Biochemist: The target is a bacterial plasmid stabilization protein: MYKIFPYKKAVKYYESLDDKTAKRVNNAIEAISKNPFEGAHIKRLRGTHEGKYRYAVGDLRIVYRVNAEDKTILIEAIGPRGDIYK

The starting design is a 64-residue minibinder: MSKEEIEEYERVFKENSPVISEIAKKHGVEFDPDMPSIPLKDKALLKDLKKYFKENGLKLPIFQ

Predicted complex (target, then binder):
Amino acid sequence: MYKIFPYKKAVKYYESLDDKTAKRVNNAIEAISKNPFEGAHIKRLRGTHEGKYRYAVGDLRIVYRVNAEDKTILIEAIGPRGDIYK
Amino acid sequence: MSKEEIEEYERVFKENSPVISEIAKKHGVEFDPDMPSIPLKDKALLKDLKKYFKENGLKLPIFQ
């Protein structure tokens, strides 16, 4: 199971969510912590985001990086799929 | 983000683990001091953690 550390903008977006949506994000974070590399919701990103992953939660995306040596996941952003990759 | 920042946050979680565990328990969240993965587990818990950390001059593990 991986340690989770979030970036400030991910926390701010999470705090803005209604409770139902926030619970869906809670569940996604737990799933990411158990296996950050593979799953139906997970894609490996390319291009300017090479080395990062995203987890899809409906219209939202969670963008994260993994340090496998330290078993640490950095949650870089949470937001709508159209805005998250900027 | 540096390895030093991660290590400092882990130390803070370990040093405060009894209090963090009690706060998490109130929200039905189990806190593992060896795997401190807590800020995005529950919104109400996050609010209480921010309050505790502010009151004690501690940094919540949120990176810039």
């Amino acid at each position: 199971m991986y340690k989770i550390f979030p970036y400030k903008k991910a926390v701010k977006y999470y705090e803005s969510l209604d409770d139902k949506t926030a619970k869906r994000v809670n569940n996604a974070i737990e799933a990411i912590s158990k296996n950050p590399f593979e799953g139906a919701h997970i894609k490996r990103l390319r291009g300017t985001h090479e080395g990062k992953y995203r987890y899809a939660v409906g219209d939202l995306r969670i963008v994260y990086r993994v340090n496998a040596e330290d078993k640490t996941i950095l949650i870089e952003a949470i937001g709508p799929r159209g805005d998250i990759y900027k | 983000m540096s390895k030093e920042e991660i290590e400092e946050y882990e130390r803070v979680f370990k040093e405060n683990s009894p209090v963090i565990s009690e706060i998490a328990k109130k929200h039905g969240v189990e806190f593992d001091p060896d795997m401190p993965s807590i800020p995005l587990k529950d919104k109400a818990l996050l609010k209480d953690l921010k309050k505790y950390f502010k009151e004690n001059g501690l940094k919540l593990p949120i990176f810039q």

How does it sit?

Structural biologist: A binder loop runs along the target's K3 to P6 strand and sets L40 among target P6, Y14, I29 and I75. The binder's first helix and tail meet target F5, while its second helix lies against target Y14 and E15. All structures and outcomes here are computed, not measured, so real binding may differ.

Biochemist: Does the I6K, E22K, S37P, F63P variant lose affinity for the target?

Structural biologist: Yes, predicted affinity is lost. Binder S37 and F63 hydrogen-bond to the backbone of target I4 and P6, respectively. Both bonds disappear, plausibly because proline has neither a hydroxyl nor a backbone NH. The new binder K6 forms a salt bridge with target D70, but the starting design remains our reference.

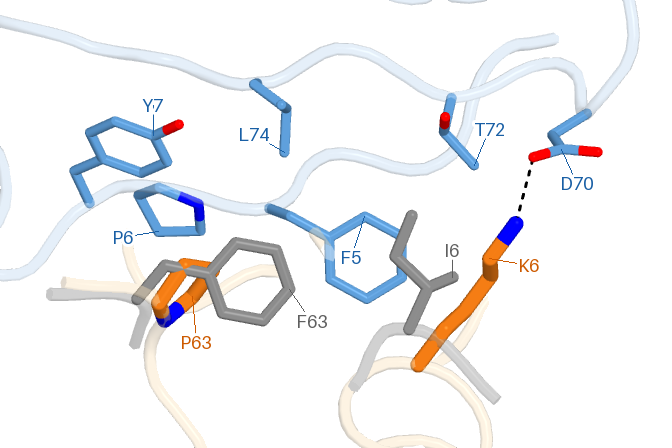
F63P and I6K near target F5, P6, Y7 and D70, with old side chains gray, new ones orange and target residues blue. In every panel, a dashed line is a polar contact in that particular model; a bond that most other predictions lack is treated as absent in the text.

Biochemist: Might the S37W, L40M, L46K, F63V variant bind more poorly?

Structural biologist: Yes, far poorer binding is expected, with no reliable placement. Tryptophan may crowd the target strand beside binder S37, and lysine puts a charge where binder L46 rests against target Y14.

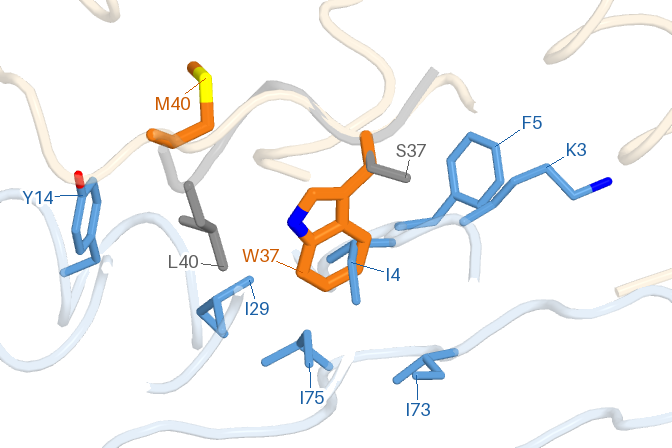
S37W and L40M laid onto the reference pose, near target K3, I4, Y14 and I29.

Biochemist: Would you expect Y9F, F13H, D42R and F63D to loosen the binder's hold?

Structural biologist: Yes, the modelled hold loosens greatly, leaving the pose uncertain. Binder F63 lies against target F5, Y7 and L74, a greasy patch that probably suits aspartate poorly.

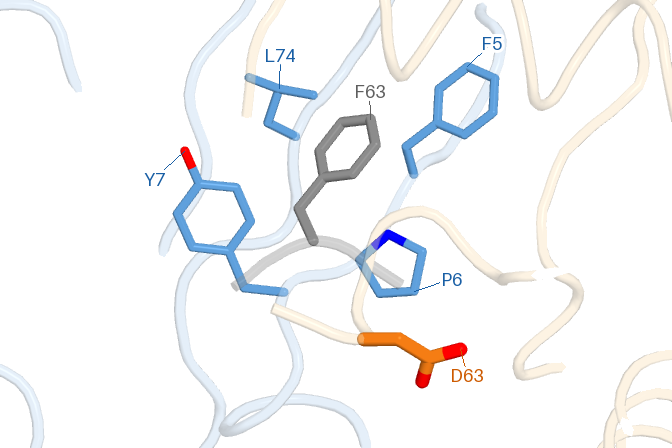
F63D laid onto the reference pose, near target F5, Y7 and L74.

Biochemist: If we introduce E10H, K41M, D42E and L46A, should the binder improve?

Structural biologist: No, expect a steep decline and no dependable pose. Histidine cannot replace binder E10's salt bridge to target K3, and alanine offers target Y14 less surface than leucine. Either loss could contribute.

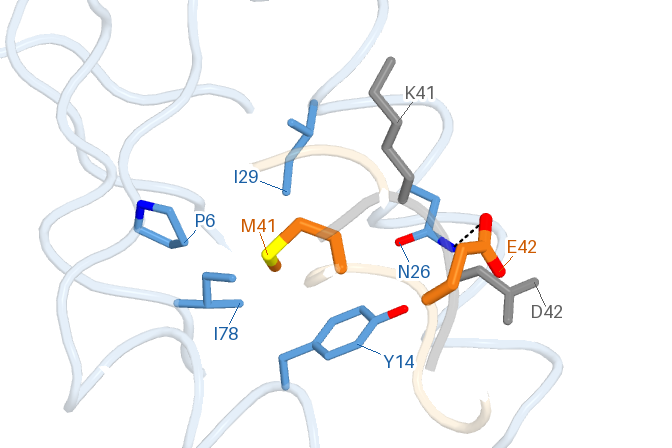
K41M and D42E near target Y14, N26 and I29.

Biochemist: Does the Y9W, L40N, F63W variant lose affinity?

Structural biologist: Yes, a large loss is predicted, and no clear binding mode emerges. Asparagine would put a polar amide in the hydrophobic pocket that binder L40 fills, while both tryptophans add bulk near target F5.

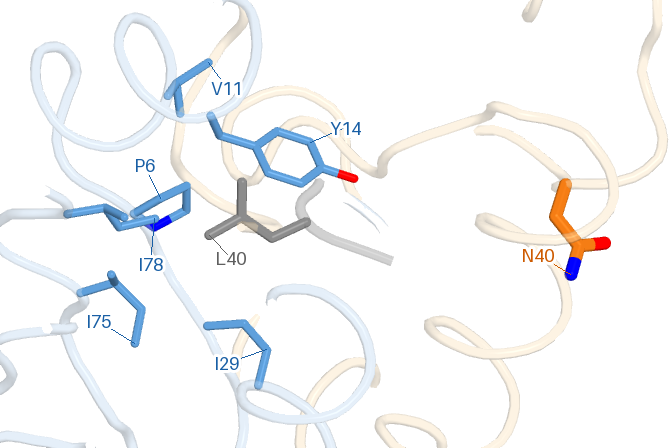
L40N laid onto the reference pose, among target P6, Y14, I29 and I75.

Biochemist: Might the V12I, F13Y, M35F, P61D variant bind more poorly?

Structural biologist: No; it is predicted to bind better and becomes the reference. Binder F35 touches target M1, Y2 and K3 as methionine does, perhaps more snugly. Binder I12 and Y13 make no lasting contact, and D61 gives up proline's packing against target F5, only grazing target K8. The binder's own M1 shifts from target L74 to F5 and P6, gaining a backbone hydrogen bond. No single mutation can take the credit.

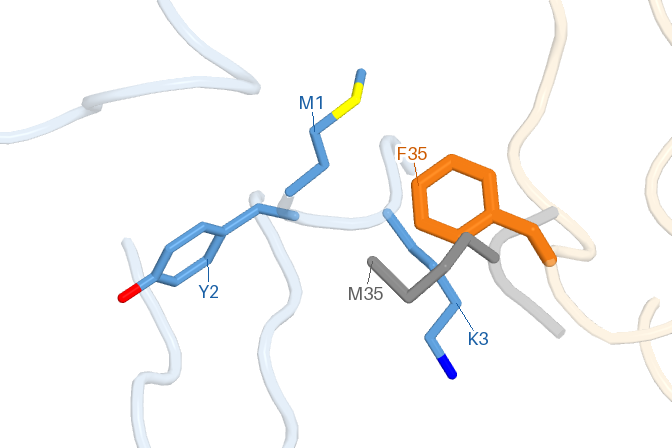
M35F beside target M1, Y2 and K3.

Biochemist: Would you expect E10N, K43Y and D61V to loosen the hold?

Structural biologist: Yes, sharply, and the prediction finds no convincing pose. Binder E10 and K43 form salt bridges with target K3 and D19, respectively, which neutral replacements cannot keep.

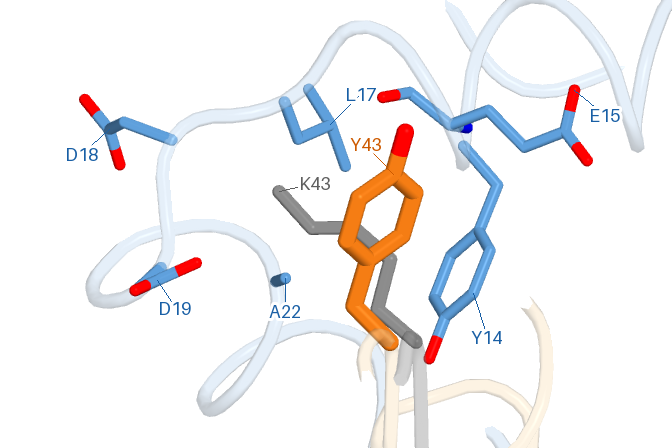
K43Y laid onto the reference pose, near target Y14, L17 and D19.

Biochemist: With E10L, I38H, L46M and K50L, should we expect improvement?

Structural biologist: No, expect a large decline, with the placement unresolved. The leucines remove the charges paired with target K3 and E15. Histidine may also fit poorly where binder I38 pairs backbones with target I4 and covers target F5 and P6.

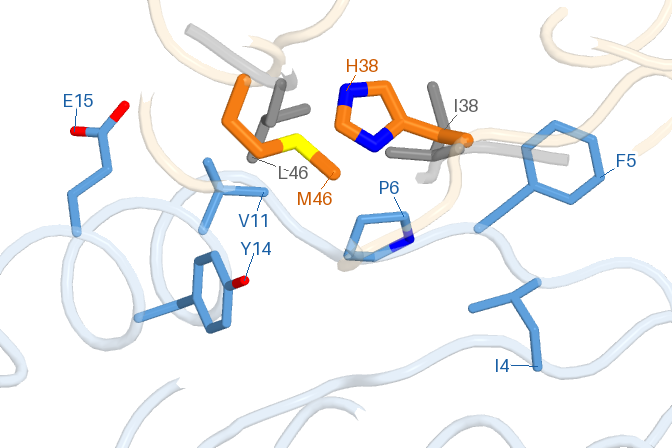
I38H and L46M near target I4, P6 and Y14.

Biochemist: Does the D34N, K41G, A44G variant lose affinity?

Structural biologist: No, it gains predicted affinity and is our new reference. Binder positions 34 and 44 have no persistent target contact before or after, and G41 keeps the backbone hydrogen bond to target N26. Binder K43 trades its salt bridge with target D19 for a hydrogen bond to target E15's backbone. Glycine may let the loop settle more comfortably, but the contacts don't clearly explain the gain.

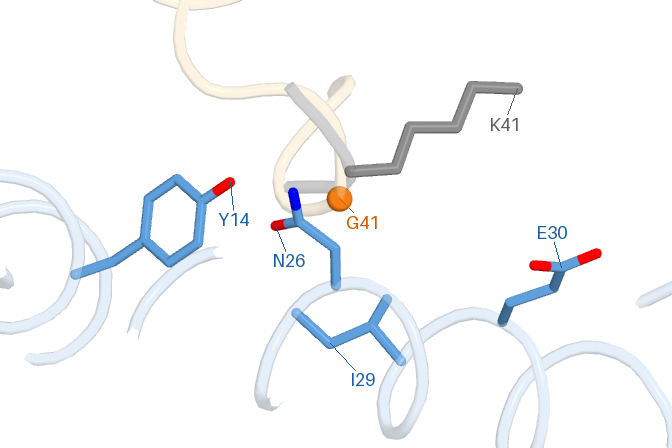
K41G near target Y14, N26 and I29.

Biochemist: Might the M1V, K43V, I62W variant bind more poorly?

Structural biologist: Yes, much poorer binding is expected, without a trustworthy pose. Valine cannot reproduce binder K43's side-chain hydrogen bonds to the backbone of target E15 and L17. Tryptophan may overfill binder I62's place against target P6, K8 and V11.

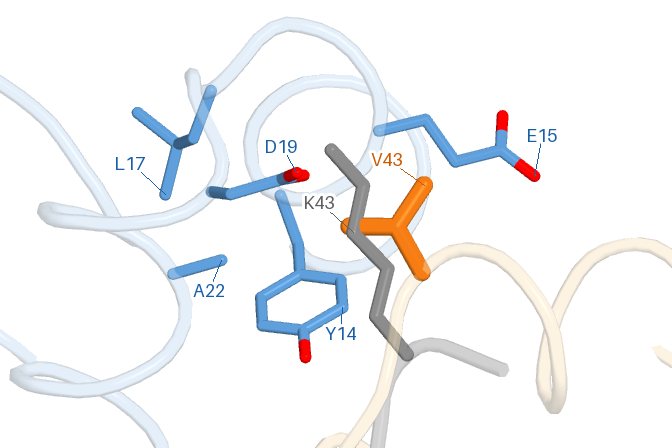
K43V near target Y14, E15 and L17.

Biochemist: Would M1W, S37I and L40I loosen the hold?

Structural biologist: Yes, the predicted hold is far looser and its geometry uncertain. Binder position 37 loses the hydroxyl that bonds to target I4. At binder position 40, isoleucine stays hydrophobic but branches nearer the backbone, so shape may matter too.

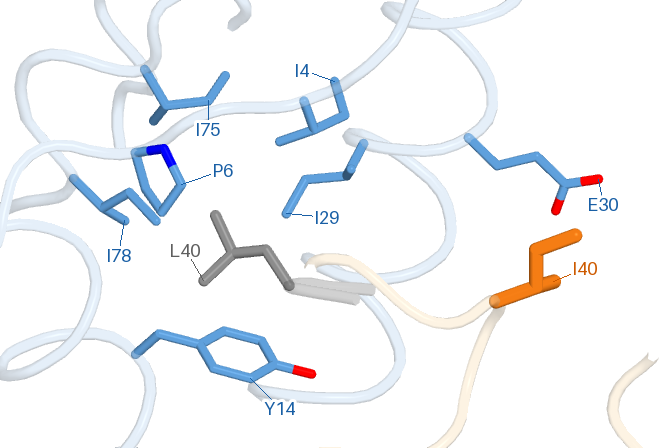
L40I laid onto the reference pose, among target I4, Y14, I29 and I75.

Biochemist: If we introduce M1A, Y9Q, L40V and I62V, should the binder improve?

Structural biologist: No, expect a severe decline and no well-defined complex. Binder M1, L40 and I62 all touch target P6 in the reference, and shortening them together probably leaves gaps.

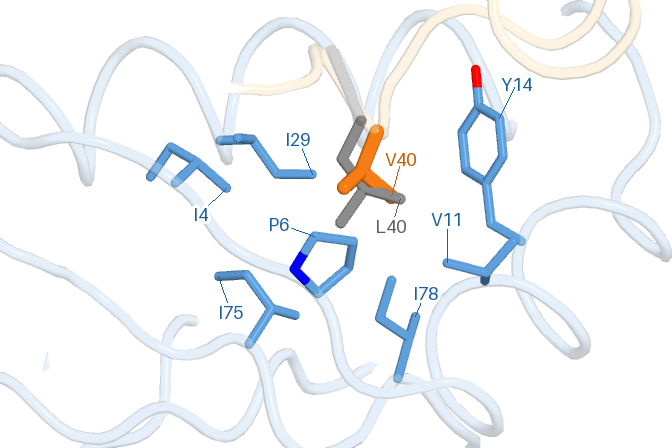
L40V among target P6, V11, Y14 and I29.

Biochemist: Does the M1V, K43L, L46Y, I62V variant lose affinity?

Structural biologist: Yes, predicted affinity falls steeply, and the binder cannot be placed with confidence. Leucine lacks the amine through which binder K43 engages the target backbone, and tyrosine may be too bulky for binder L46's seat on target Y14.

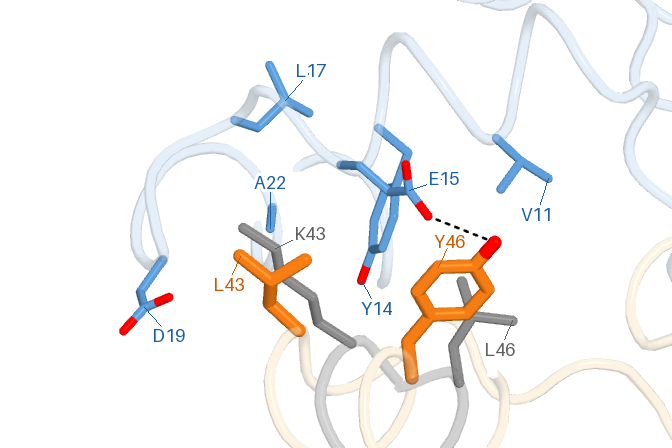
K43L and L46Y near target Y14, E15 and L17.

Biochemist: Might the I38W, G41V, K43N, Q64D variant bind more poorly?

Structural biologist: Yes, far poorer binding is expected, though there is a pose to inspect. Binder W38 only brushes target I4, losing isoleucine's backbone pairing there and its packing against target P6. Binder N43 keeps target Y14 and L17 but loses E15, while binder V41 and D64 behave like their predecessors. The binder's M1 also leaves target P6, suggesting a disturbed fit along the strand.

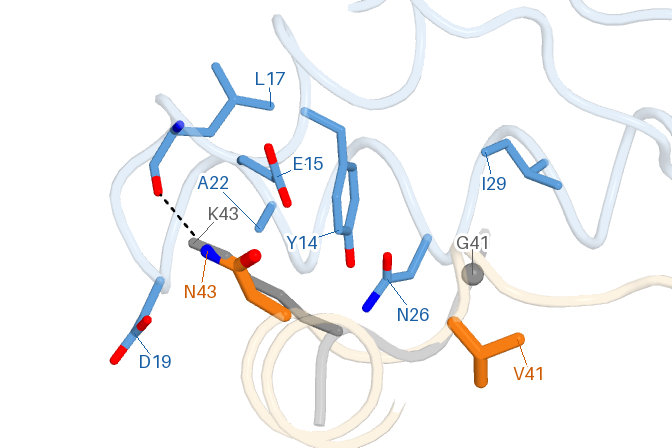
K43N and G41V near target Y14, E15, L17 and N26.

Biochemist: Would you expect E22K, G41K, D42S and D61G to loosen the hold?

Structural biologist: Yes, it loosens greatly in the prediction. The local contacts hardly explain why: binder positions 41 and 42 keep their backbone bonds to target N26 and Y14, while binder 22 stays uninvolved and 61 marginal. Elsewhere, binder K43 regains target D19, but binder M1 and P36 lose target P6 and K3, respectively, so the harm may be indirect.

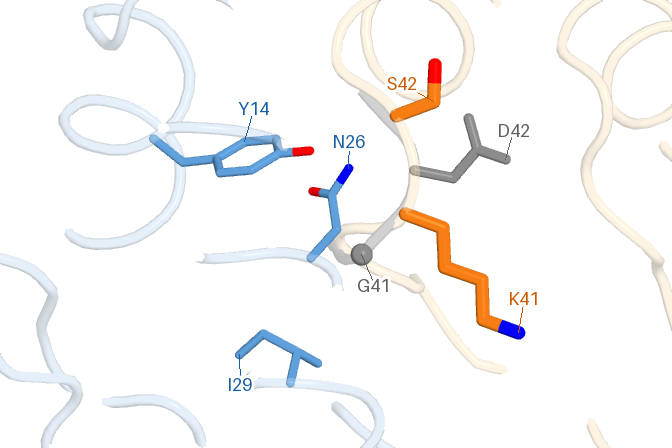
G41K and D42S near target Y14, N26 and I29.

Biochemist: With I6W, L40Y and D61N, should we expect improvement?

Structural biologist: No, expect a major decline, with no credible pose. Binder L40 is surrounded by target I4, P6, V11, Y14, I29 and I75, which probably cannot accommodate tyrosine's ring and hydroxyl. Binder W6 may also crowd target F5.

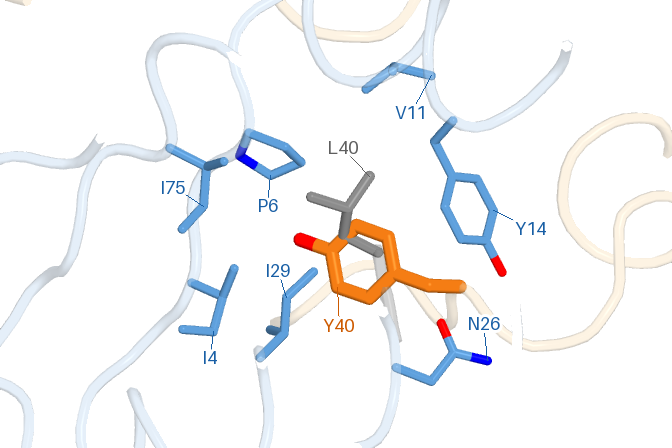
L40Y among target P6, Y14, I29 and I75.

Biochemist: Does the P36L, I38F, K50R variant lose affinity?

Structural biologist: Yes, a heavy loss is predicted, and the binding mode is unclear. Arginine keeps the charge that binder K50 offers target E15, so suspicion falls more on the loop, where larger replacements for binder P36 and I38 could disrupt pairing with the target strand.

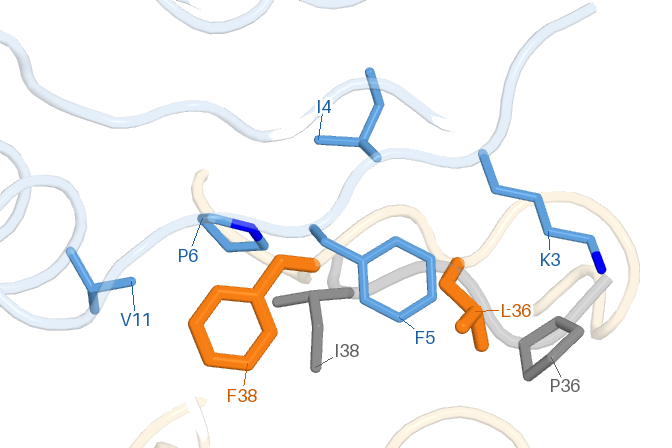
I38F and P36L near target K3, I4 and P6.

Biochemist: Which design comes out best overall?

Structural biologist: The one carrying V12I, F13Y, M35F and P61D together with D34N, K41G and A44G: MSKEEIEEYERIYKENSPVISEIAKKHGVEFDPNFPSIPLGDKGLLKDLKKYFKENGLKLDIFQ

It is predicted to bind far better than the start, with a confidently modelled interface.

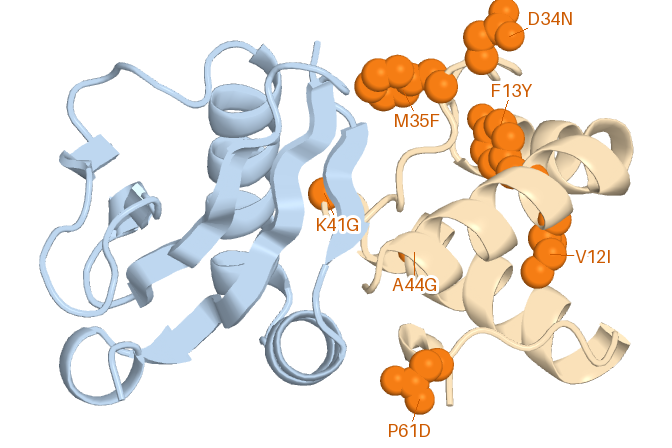
The final complex, with the target pale blue, the binder pale orange and side chains that differ from the start as orange spheres.

Biochemist: So what does this target want from a binder?

Structural biologist: The predictions favor a loop fitted closely to the target's K3 to P6 strand, with binder S37 supplying a small hydroxyl side chain and I38 pairing backbones. They favor leucine at binder position 40, in the pocket beside target Y14, and lysine at binder 43, reaching the backbone of target E15 and L17.

Around that core, binder M1, I6, F35, P36, L46 and I62 provide nonpolar packing, and binder E10 and K50 complement target K3 and E15. Binder position 41 bonds through its backbone, so glycine suffices.

The predictions disfavor bulky residues or proline at binder 37, rings at 38, reshaping L40, and removing K43's amine or the flanking salt bridges. Every variant replacing binder F63 in the starting design also fares worse. Because the mutations always come in groups, each of these preferences remains an inference.